# Engineering an antibody Fv against a Sulfolobaceae PIN domain protein

The target is a PIN domain-containing protein from Sulfolobaceae, or one domain of it: MIVDTGVLIEYINEAGKYHEKVRKLIESSTSLFVTPITLSEVLYVSYRVYREAGLNDANDYAKEFVEWLSSKLKVTEINHEIVIKAGEIKKKYGIALPDCYVIATADYLKDKALFKKEKEIIQAPDRIRKELGDIITFIDEI

The starting Fv, with heavy (HC) and light (LC) chains each numbered sequentially: VH: EVQLVESGGGLVQPGGSLRLSCAASGFPLSDHPMSWVRQAPGKGLEWVSVIYSRGITVYADSVKGRFTISRHNSKNTLYLQMNSLRAEDTAVYYCARMDYDDRVWGQGTTVTVSS VL: DIVMTQSPSFLSASVGDRVTITCRASQGDEDYYVAWYQQKPGKAPKLLIYATDDLDSGVPSRFSGSGSGTEFTLTISSLQPEDFATYYCQQLGILRYGTFGQGTKLEIK

Backbone model:
């Protein structure tokens, strides 16, 4: 499975509903993949979370988390086919570009794109489900 | 059976120090976010500090720089080191496990800061 | 950082009354939620509601929670004698054990 930022942030959300499921997924021998774009987004989002929690050195904590994720997950490569597909998904559905890369990478690898909640892929959920349902899955469905 | 038992409360002079302990049983303390919450006599609840399973610590502004939360994983015990104590730190101190859908509380230990 | 303000601070009511307690956060996010607690004198707080509107195990169905963003409500649909206590809200988020509200003391009229 290729995992998005929302799933990965649940690892640090220890009181969160999905924390235990995400912890087991990442810490198990399960083959999880992450795009380089998603890792950059994880850095920014976790930095914001740590800063808002009042931590000194929030950027250092965020870098440490991304480095640890890079050691636990398989970081995907981005090729021309994935670039074109991600752009086509962005054009057709209007979802955030990092999510387009998650979906395009999942399609390329014949695997699933794992998201936390449907609202993280906001525009036209019924259309996305109908046309991308074989590629996209959510944490509640696994 | 899941249980938290606080100890180490007592009478201390202003400017003094005290260390509270919280012995956990029935679960590994290091797998959960663990908090200290206090309640002054006749007052409401005040969150004091939390230590997360990965060791990150967060403090309320009122205690930052004076109090230190820590744990000893092999002893399954949470600690609160309180330095530079003030009269307004007088309270019952609770240790708590605060998960998404569950709370476990200790019975509390009383700290009195008085001349 | 986040301030939780409860209203009212004090409430006098009779058995059978419908009671509403409001909690307002100084800032909110879609990933924040509120827990509600009941506390009786000399006792540790008891969890009533987690995740804004989910009842804790064994809590009577007369208790309900609602709200989003910065405003949250605890409702007791038909007050019982054992419900006379102090009630607290607490905002929770990612890496944030938020502050408690100042409390609402519910007394018999």
């Amino acid at each position: 499975m290729i995992v998005d930022t929302g799933v990965l942030i649940e690892y640090i959300n220890e009181a969160g509903k999905y924390h235990e499921k995400v912890r087991k997924l990442i810490e198990s021998s399960t083959s999880l993949f992450v795009t380089p774009i998603t890792l950059s987004e994880v850095l920014y989002v976790s930095y914001r979370v740590y800063r808002e929690a009042g931590l000194n050195d929030a950027n250092d904590y965020a870098k440490e988390f991304v480095e640890w994720l890079s050691s636990k997950l398989k970081v995907t490569e981005i090729n021309h086919e994935i670039v074109i597909k991600a752009g086509e998904i962005k054009k057709k559905y209007g979802i955030a570009l990092p999510d387009c890369y998650v979906i395009a990478t999942a399609d390329y690898l014949k695997d699933k794109a794992l998201f936390k909640k449907e609202k993280e892929i906001i525009q036209a959920p019924d259309r996305i489900r109908k046309e991308l349902g074989d590629i996209i899955t959510f944490i509640d469905e696994i | 059976e899941v249980q938290l038992v606080e100890s180490g409360g007592g009478l201390v002079q202003p400017g003094g120090s005290l260390r509270l302990s919280c012995a956990a049983s029935g679960f590994p303390l290091s797998d959960h976010p663990m908090s200290w919450v206090r309640q002054a006599p006749g007052k409401g609840l005040e969150w004091v500090s939390v230590i997360y399973s990965r060791g990150i610590t967060v403090y309320a502004d009122s205690v930052k720089g004076r109090f230190t939360i820590s744990r000893h994983n092999s002893k399954n015990t949470l600690y609160l080191q309180m330095n530079s104590l003030r009269a307004e730190d007088t309270a019952v101190y609770y240790c708590a496990r605060m998960d998404y859908d569950d709370r476990v509380w200790g019975q509390g230990t009383t700290v009195t800061v008085s001349s | 950082d986040i301030v939780m303000t409860q209203s009212p601070s004090f409430l006098s009511a009779s058995v059978g009354d419908r009671v509403t307690i409001t909690c307002r956060a100084s800032q909110g996010d879609e990933d924040y939620y509120v827990a509600w607690y009941q506390q009786k004198p000399g006792k540790a707080p008891k969890l009533l509601i987690y995740a804004t509107d989910d009842l804790d195990s064994g809590v009577p169905s007369r208790f309900s929670g609602s709200g989003s963003g910065t405003e949250f409500t605890l409702t007791i649909s038909s007050l019982q004698p054992e419900d006379f206590a102090t009630y607290y809200c607490q905002q929770l988020g990612i890496l944030r054990y938020g502050t408690f509200g100042q409390g609402t003391k519910l007394e018999i009229k």

All structures and binding effects here are computational predictions, not experimental measurements.

## CDR-L3 and the heavy-chain loops

Variant 1 changes the starting design, our initial template, by LC D to A at position 56 and R to N at position 96. It ranks about the same. Position 56, in CDR-L2, has no steady target contact either way. R96, in CDR-L3, lies against target E52 and A53, whereas the shorter N loses touch. The salt bridge from LC E30 to target K119 also disappears, so these contacts seem dispensable.

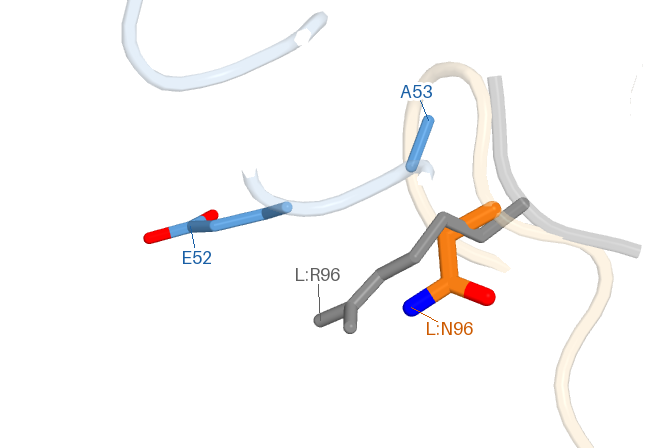
LC R to N at position 96 beside target E52 and A53, with the old side chain gray, the new one orange and target residues blue. In every panel, a dashed line is a polar contact in that particular model; only those that persist from model to model count as bonds in the text.

Variant 2 combines HC P to A at position 33 with M to Y at position 98, and the predicted effect is neutral. In CDR-H1, the P33 ring rests on target E14, which A only grazes. Both M and Y at position 98 merely brush target A15. LC I94 gains contact with target I12 while the LC E30 salt bridge is lost, so gains and losses may cancel.

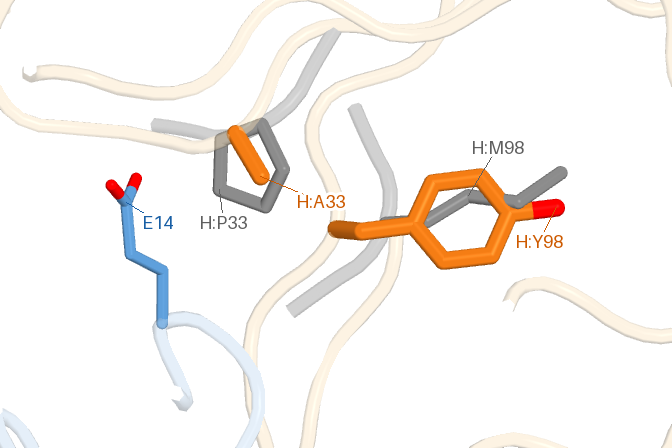
HC P to A at position 33 and M to Y at position 98, with target E14.

Variant 3 carries HC S to Q at position 53, HC Y to K at position 100 and LC Y to W at position 33. It ranks far lower. In the template, HC S53 hydrogen-bonds to target E14, HC Y100 lies along target A15, G16 and K17, and LC Y33 skims target A15. The variant cannot be placed reliably, so its contacts are unknown. Q may be too long for the S53 bonds, and K may be repelled by target K17, but neither idea is tested alone.

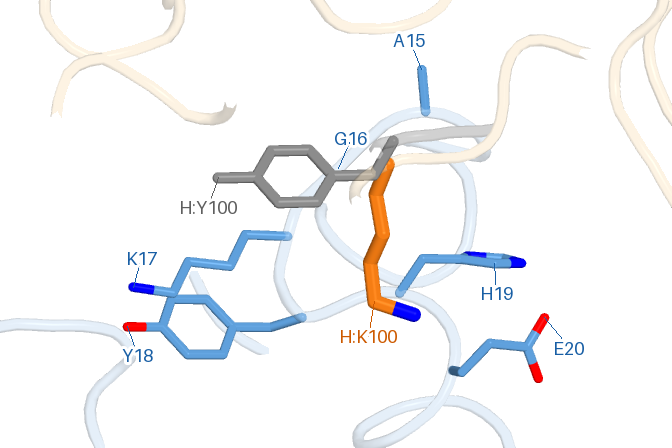
HC Y to K at position 100, with target residues A15 through E20.

Variant 4, with HC R to S at position 54 and D to T at position 99, comes out ahead in the prediction. R54, in CDR-H2, leans on target Y11 and bonds to target E14 through its backbone. S gives up Y11 but keeps that bond and adds another to E14, as suits a small hydroxyl beside a carboxylate. Position 99 stays at the margin of target A15. Elsewhere, HC V58 meets target A53 and the LC E30 salt bridge is lost. The substitutions share the credit, and both enter the template.

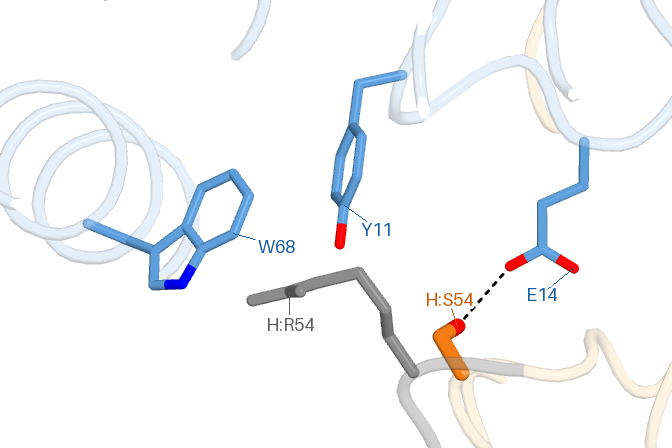
HC R to S at position 54, with target Y11, E14 and W68.

## The helical patch and its neighbors

In variant 5, LC L to Y at position 95 accompanies Y to F at position 97. The predicted effect is negative. L95 sits against V49 and Y50 on a target helix, and Y additionally reaches target I12. F97 keeps the contact with target A15. However, HC S54 loses its added bond to target E14, and LC R96 leaves target E52. The bulkier Y95 may shift the fit, though the effect of F97 cannot be separated.

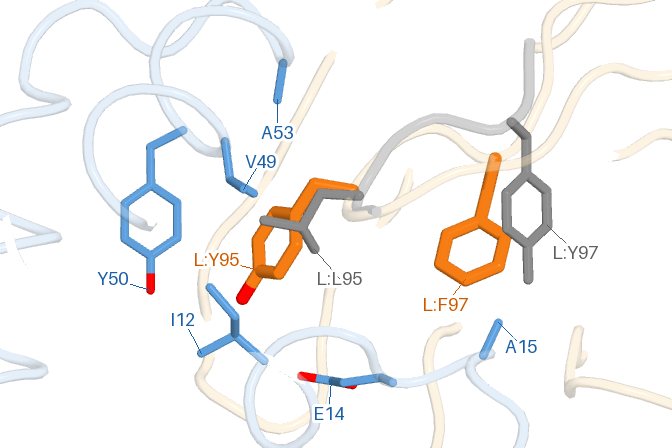
LC L to Y at position 95 and Y to F at position 97, with target I12, E14, A15, V49, Y50 and A53.

Variant 6 introduces HC H to Y at position 32, LC T to A at position 52 and LC Y to Q at position 97. It ranks higher, and all three are carried forward. HC Y32 just reaches target E14, where H had no steady contact, and LC position 52 remains out of contact. Q97 loosens the contact with target A15, while LC L95 gains target A53. The same HC S54 and LC R96 contacts vanish as in variant 5, so those losses are a poor explanation for either result.

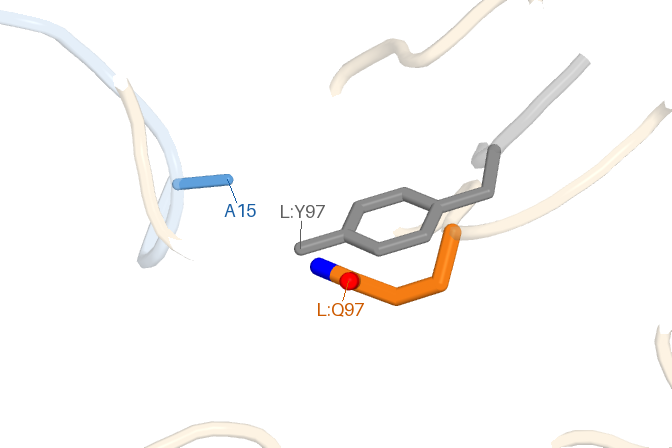
LC Y to Q at position 97, with target A15.

Variant 7 brings HC I to V at position 56, HC T to R at position 57 and LC Y to E at position 33. It comes out level in the prediction. I56 spans target Y50, L55 and Y61, but the smaller V retains only Y61. Position 57 grazes target L55 either way, and LC E33 loses a faint contact with target A15. The reduced packing is tolerated in this combination, and the template stands.

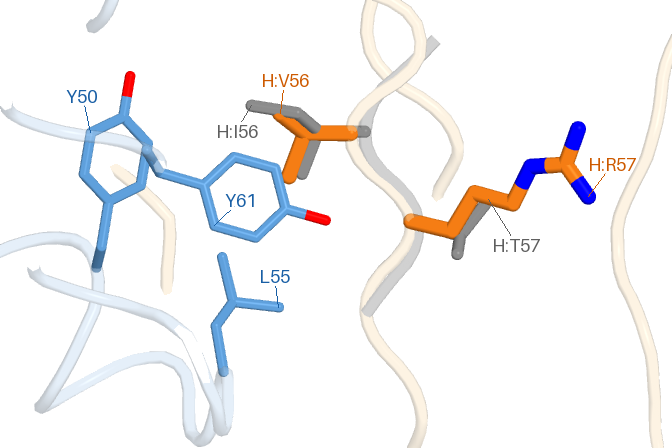
HC I to V at position 56 and T to R at position 57, with target Y50, L55 and Y61.

## CDR-L1 and the target loop from N13 to K17

Variant 8 makes a single substitution, LC Y to N at position 32, and the predicted effect is positive. Y32 hydrogen-bonds to target E52, whereas N only brushes target K119. The benefit probably lies with other residues: LC Y33 now bonds to the backbone of target K17, and HC P33 gains target A15. Removing the ring may let the Fv settle differently, even though LC D31 approaches the like-charged target E10 and HC Y100 leaves target G16. This variant becomes the template.

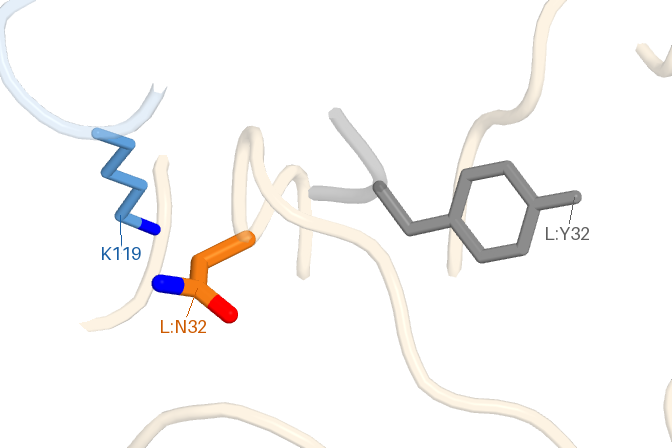
LC Y to N at position 32 near target K119, with the old binder superposed on the new pose.

Variant 9 joins HC S to H at position 54, HC Y to F at position 100 and LC I to S at position 94. It comes out far behind in the prediction. H54 trades the backbone bond to target E14 for hydrogen bonding and packing with target Y11. F100 preserves the backbone pairing with target A15 and touches target G16 as well as K17. LC I94 nestles against target I12, N13 and V49, while S bonds to I12 and N13 but abandons V49. HC V58 and LC L95 both lose target A53. New polar bonds plausibly fail to repay lost nonpolar packing, although no substitution is isolated.

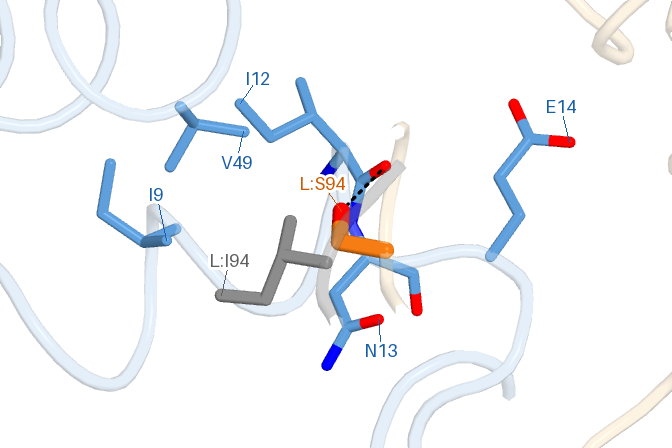
LC I to S at position 94, with target I9, I12, N13, E14 and V49.

With LC G to T at position 93, variant 10 ranks lower. G93 lightly touches target N13, and T makes no steady contact. HC P33 loses target A15, although HC Y100 regains target G16. Glycine may permit a CDR-L3 backbone shape that a branched residue disfavors.

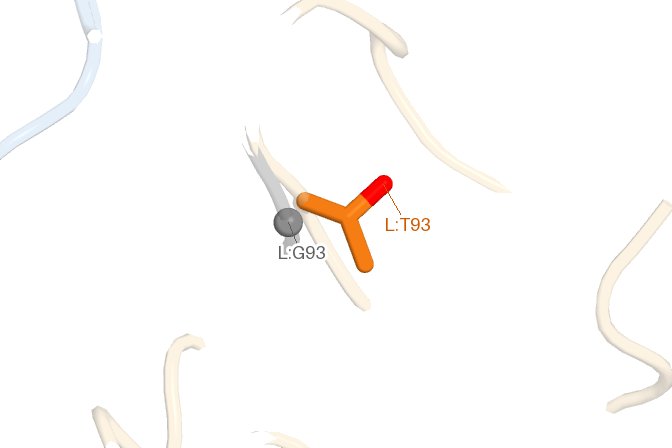
LC G to T at position 93, with no target residue close enough to show.

Variant 11 tests HC P to A at position 33 alone. The predicted effect is strongly negative. P33 now rests on both target E14 and A15, while A scarcely reaches E14. HC Y100 loses its backbone pairing with A15, and HC V58 leaves target A53. The rigid ring appears to support this template's fit. Variant 2 tolerated the substitution, but with Y98 alongside and before P33 had gained A15.

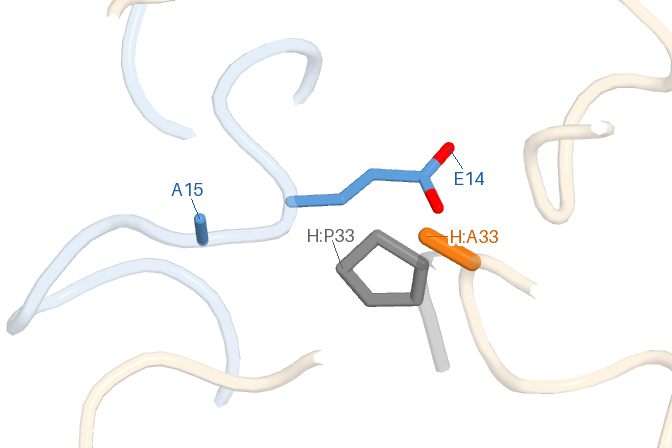
HC P to A at position 33, with target E14 and A15.

## CDR-L3, CDR-H2 and their surroundings

Variant 12 isolates LC R to N at position 96 and ranks alongside the template. R96 here forms a salt bridge with target E52, which N cannot keep, while LC E30 gains a backbone bond to target K117. As in variant 1, R96 seems optional, perhaps because water competes for its charge.

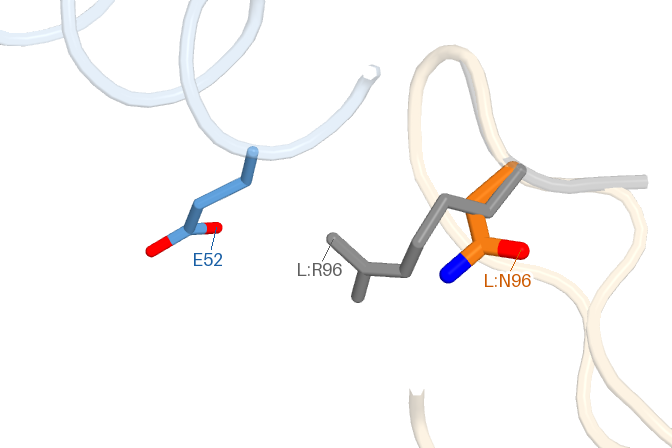
LC R to N at position 96, with target E52.

Variant 13 pairs HC P to A at position 33 with Y to L at position 52, and comes out behind in the prediction. A33 touches target E14 and bonds to it through the backbone, which can now donate a hydrogen bond, but it misses target A15. L52 contacts E14 as Y did. Despite some new packing elsewhere, HC S54 loses its bond to E14 and LC Y33 its bond to target K17. The setback is smaller than in variant 11 and again suggests that this template prefers proline.

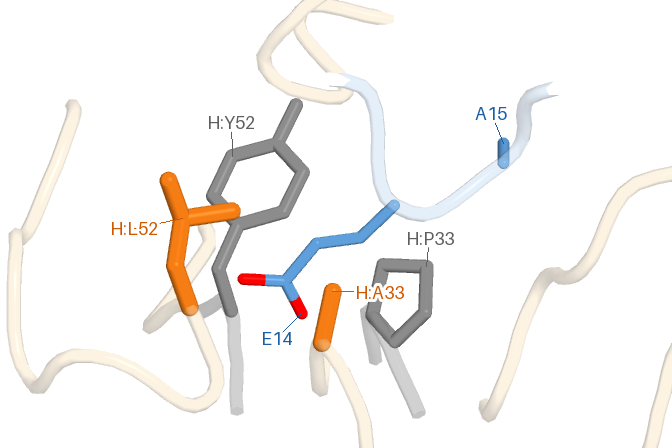
HC P to A at position 33 and Y to L at position 52, with target E14 and A15.

For variant 14, HC M to Y at position 98 plus LC D to E at position 54, the predicted effect is negative. Y98 loses the light touch of M on target A15, and LC position 54 makes no steady contact either way. HC P33 slips off A15 while HC Y100 gains target G16. Any cause is probably indirect, and the contacts do not identify it.

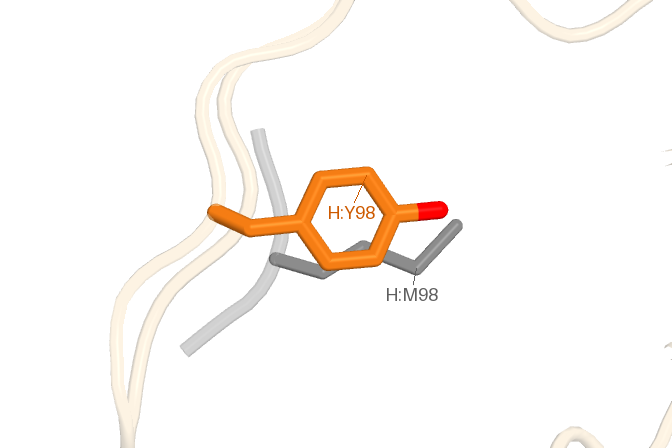
HC M to Y at position 98, with no target residue close enough to show.

Variant 15 substitutes HC V to I at position 58 and ranks higher, becoming the template. Both side chains pack against target A53. The extra carbon may fill the space beside this small residue more snugly, though no new contact confirms it.

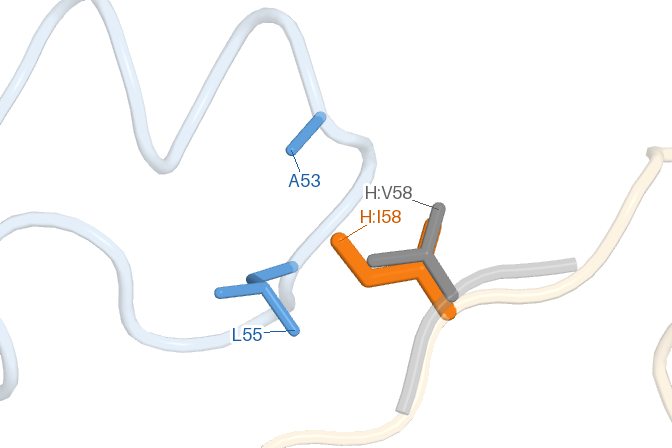
HC V to I at position 58, with target A53 and L55.

## What the target wants from a binder

Variant 15 is the best overall, ranking far higher than the start with a confidently predicted interface. It carries HC Y32, S54, I58 and T99 and LC N32, A52 and Q97.

Its sequence is: VH: EVQLVESGGGLVQPGGSLRLSCAASGFPLSDYPMSWVRQAPGKGLEWVSVIYSSGITIYADSVKGRFTISRHNSKNTLYLQMNSLRAEDTAVYYCARMTYDDRVWGQGTTVTVSS VL: DIVMTQSPSFLSASVGDRVTITCRASQGDEDNYVAWYQQKPGKAPKLLIYAADDLDSGVPSRFSGSGSGTEFTLTISSLQPEDFATYYCQQLGILRQGTFGQGTKLEIK

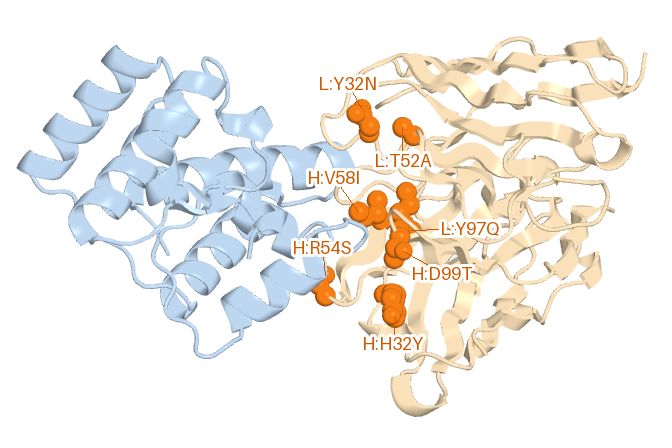
The final complex, with the target pale blue, the binder pale orange and side chains that differ from the start as orange spheres.

The predictions favor a close fit around the target loop from E14 to K17. HC P33 and Y52 pack against target E14, and the small polar HC S53 and S54 hydrogen-bond to it. The aromatic HC Y100 and LC Y33 lie along the loop and bond to its backbone. Among these, proline has the clearest individual support.

On the neighboring nonpolar surface, the predictions favor aliphatic side chains: LC I94 against target I12 and V49, LC L95 against target V49, Y50 and A53, and HC I58 against target A53. HC I56 covers target L55 and Y61, though V was tolerated in combination.

Charge pairing seems secondary. LC R96 is replaceable, and the salt bridges from LC D31 to target K116 and K117 were not tested directly. The predictions argue against removing HC P33, replacing LC G93 with T or keeping a bulky Y at LC position 32. More tentatively, they disfavor a polar LC position 94, an aromatic LC position 95 and larger residues at HC positions 53 and 54.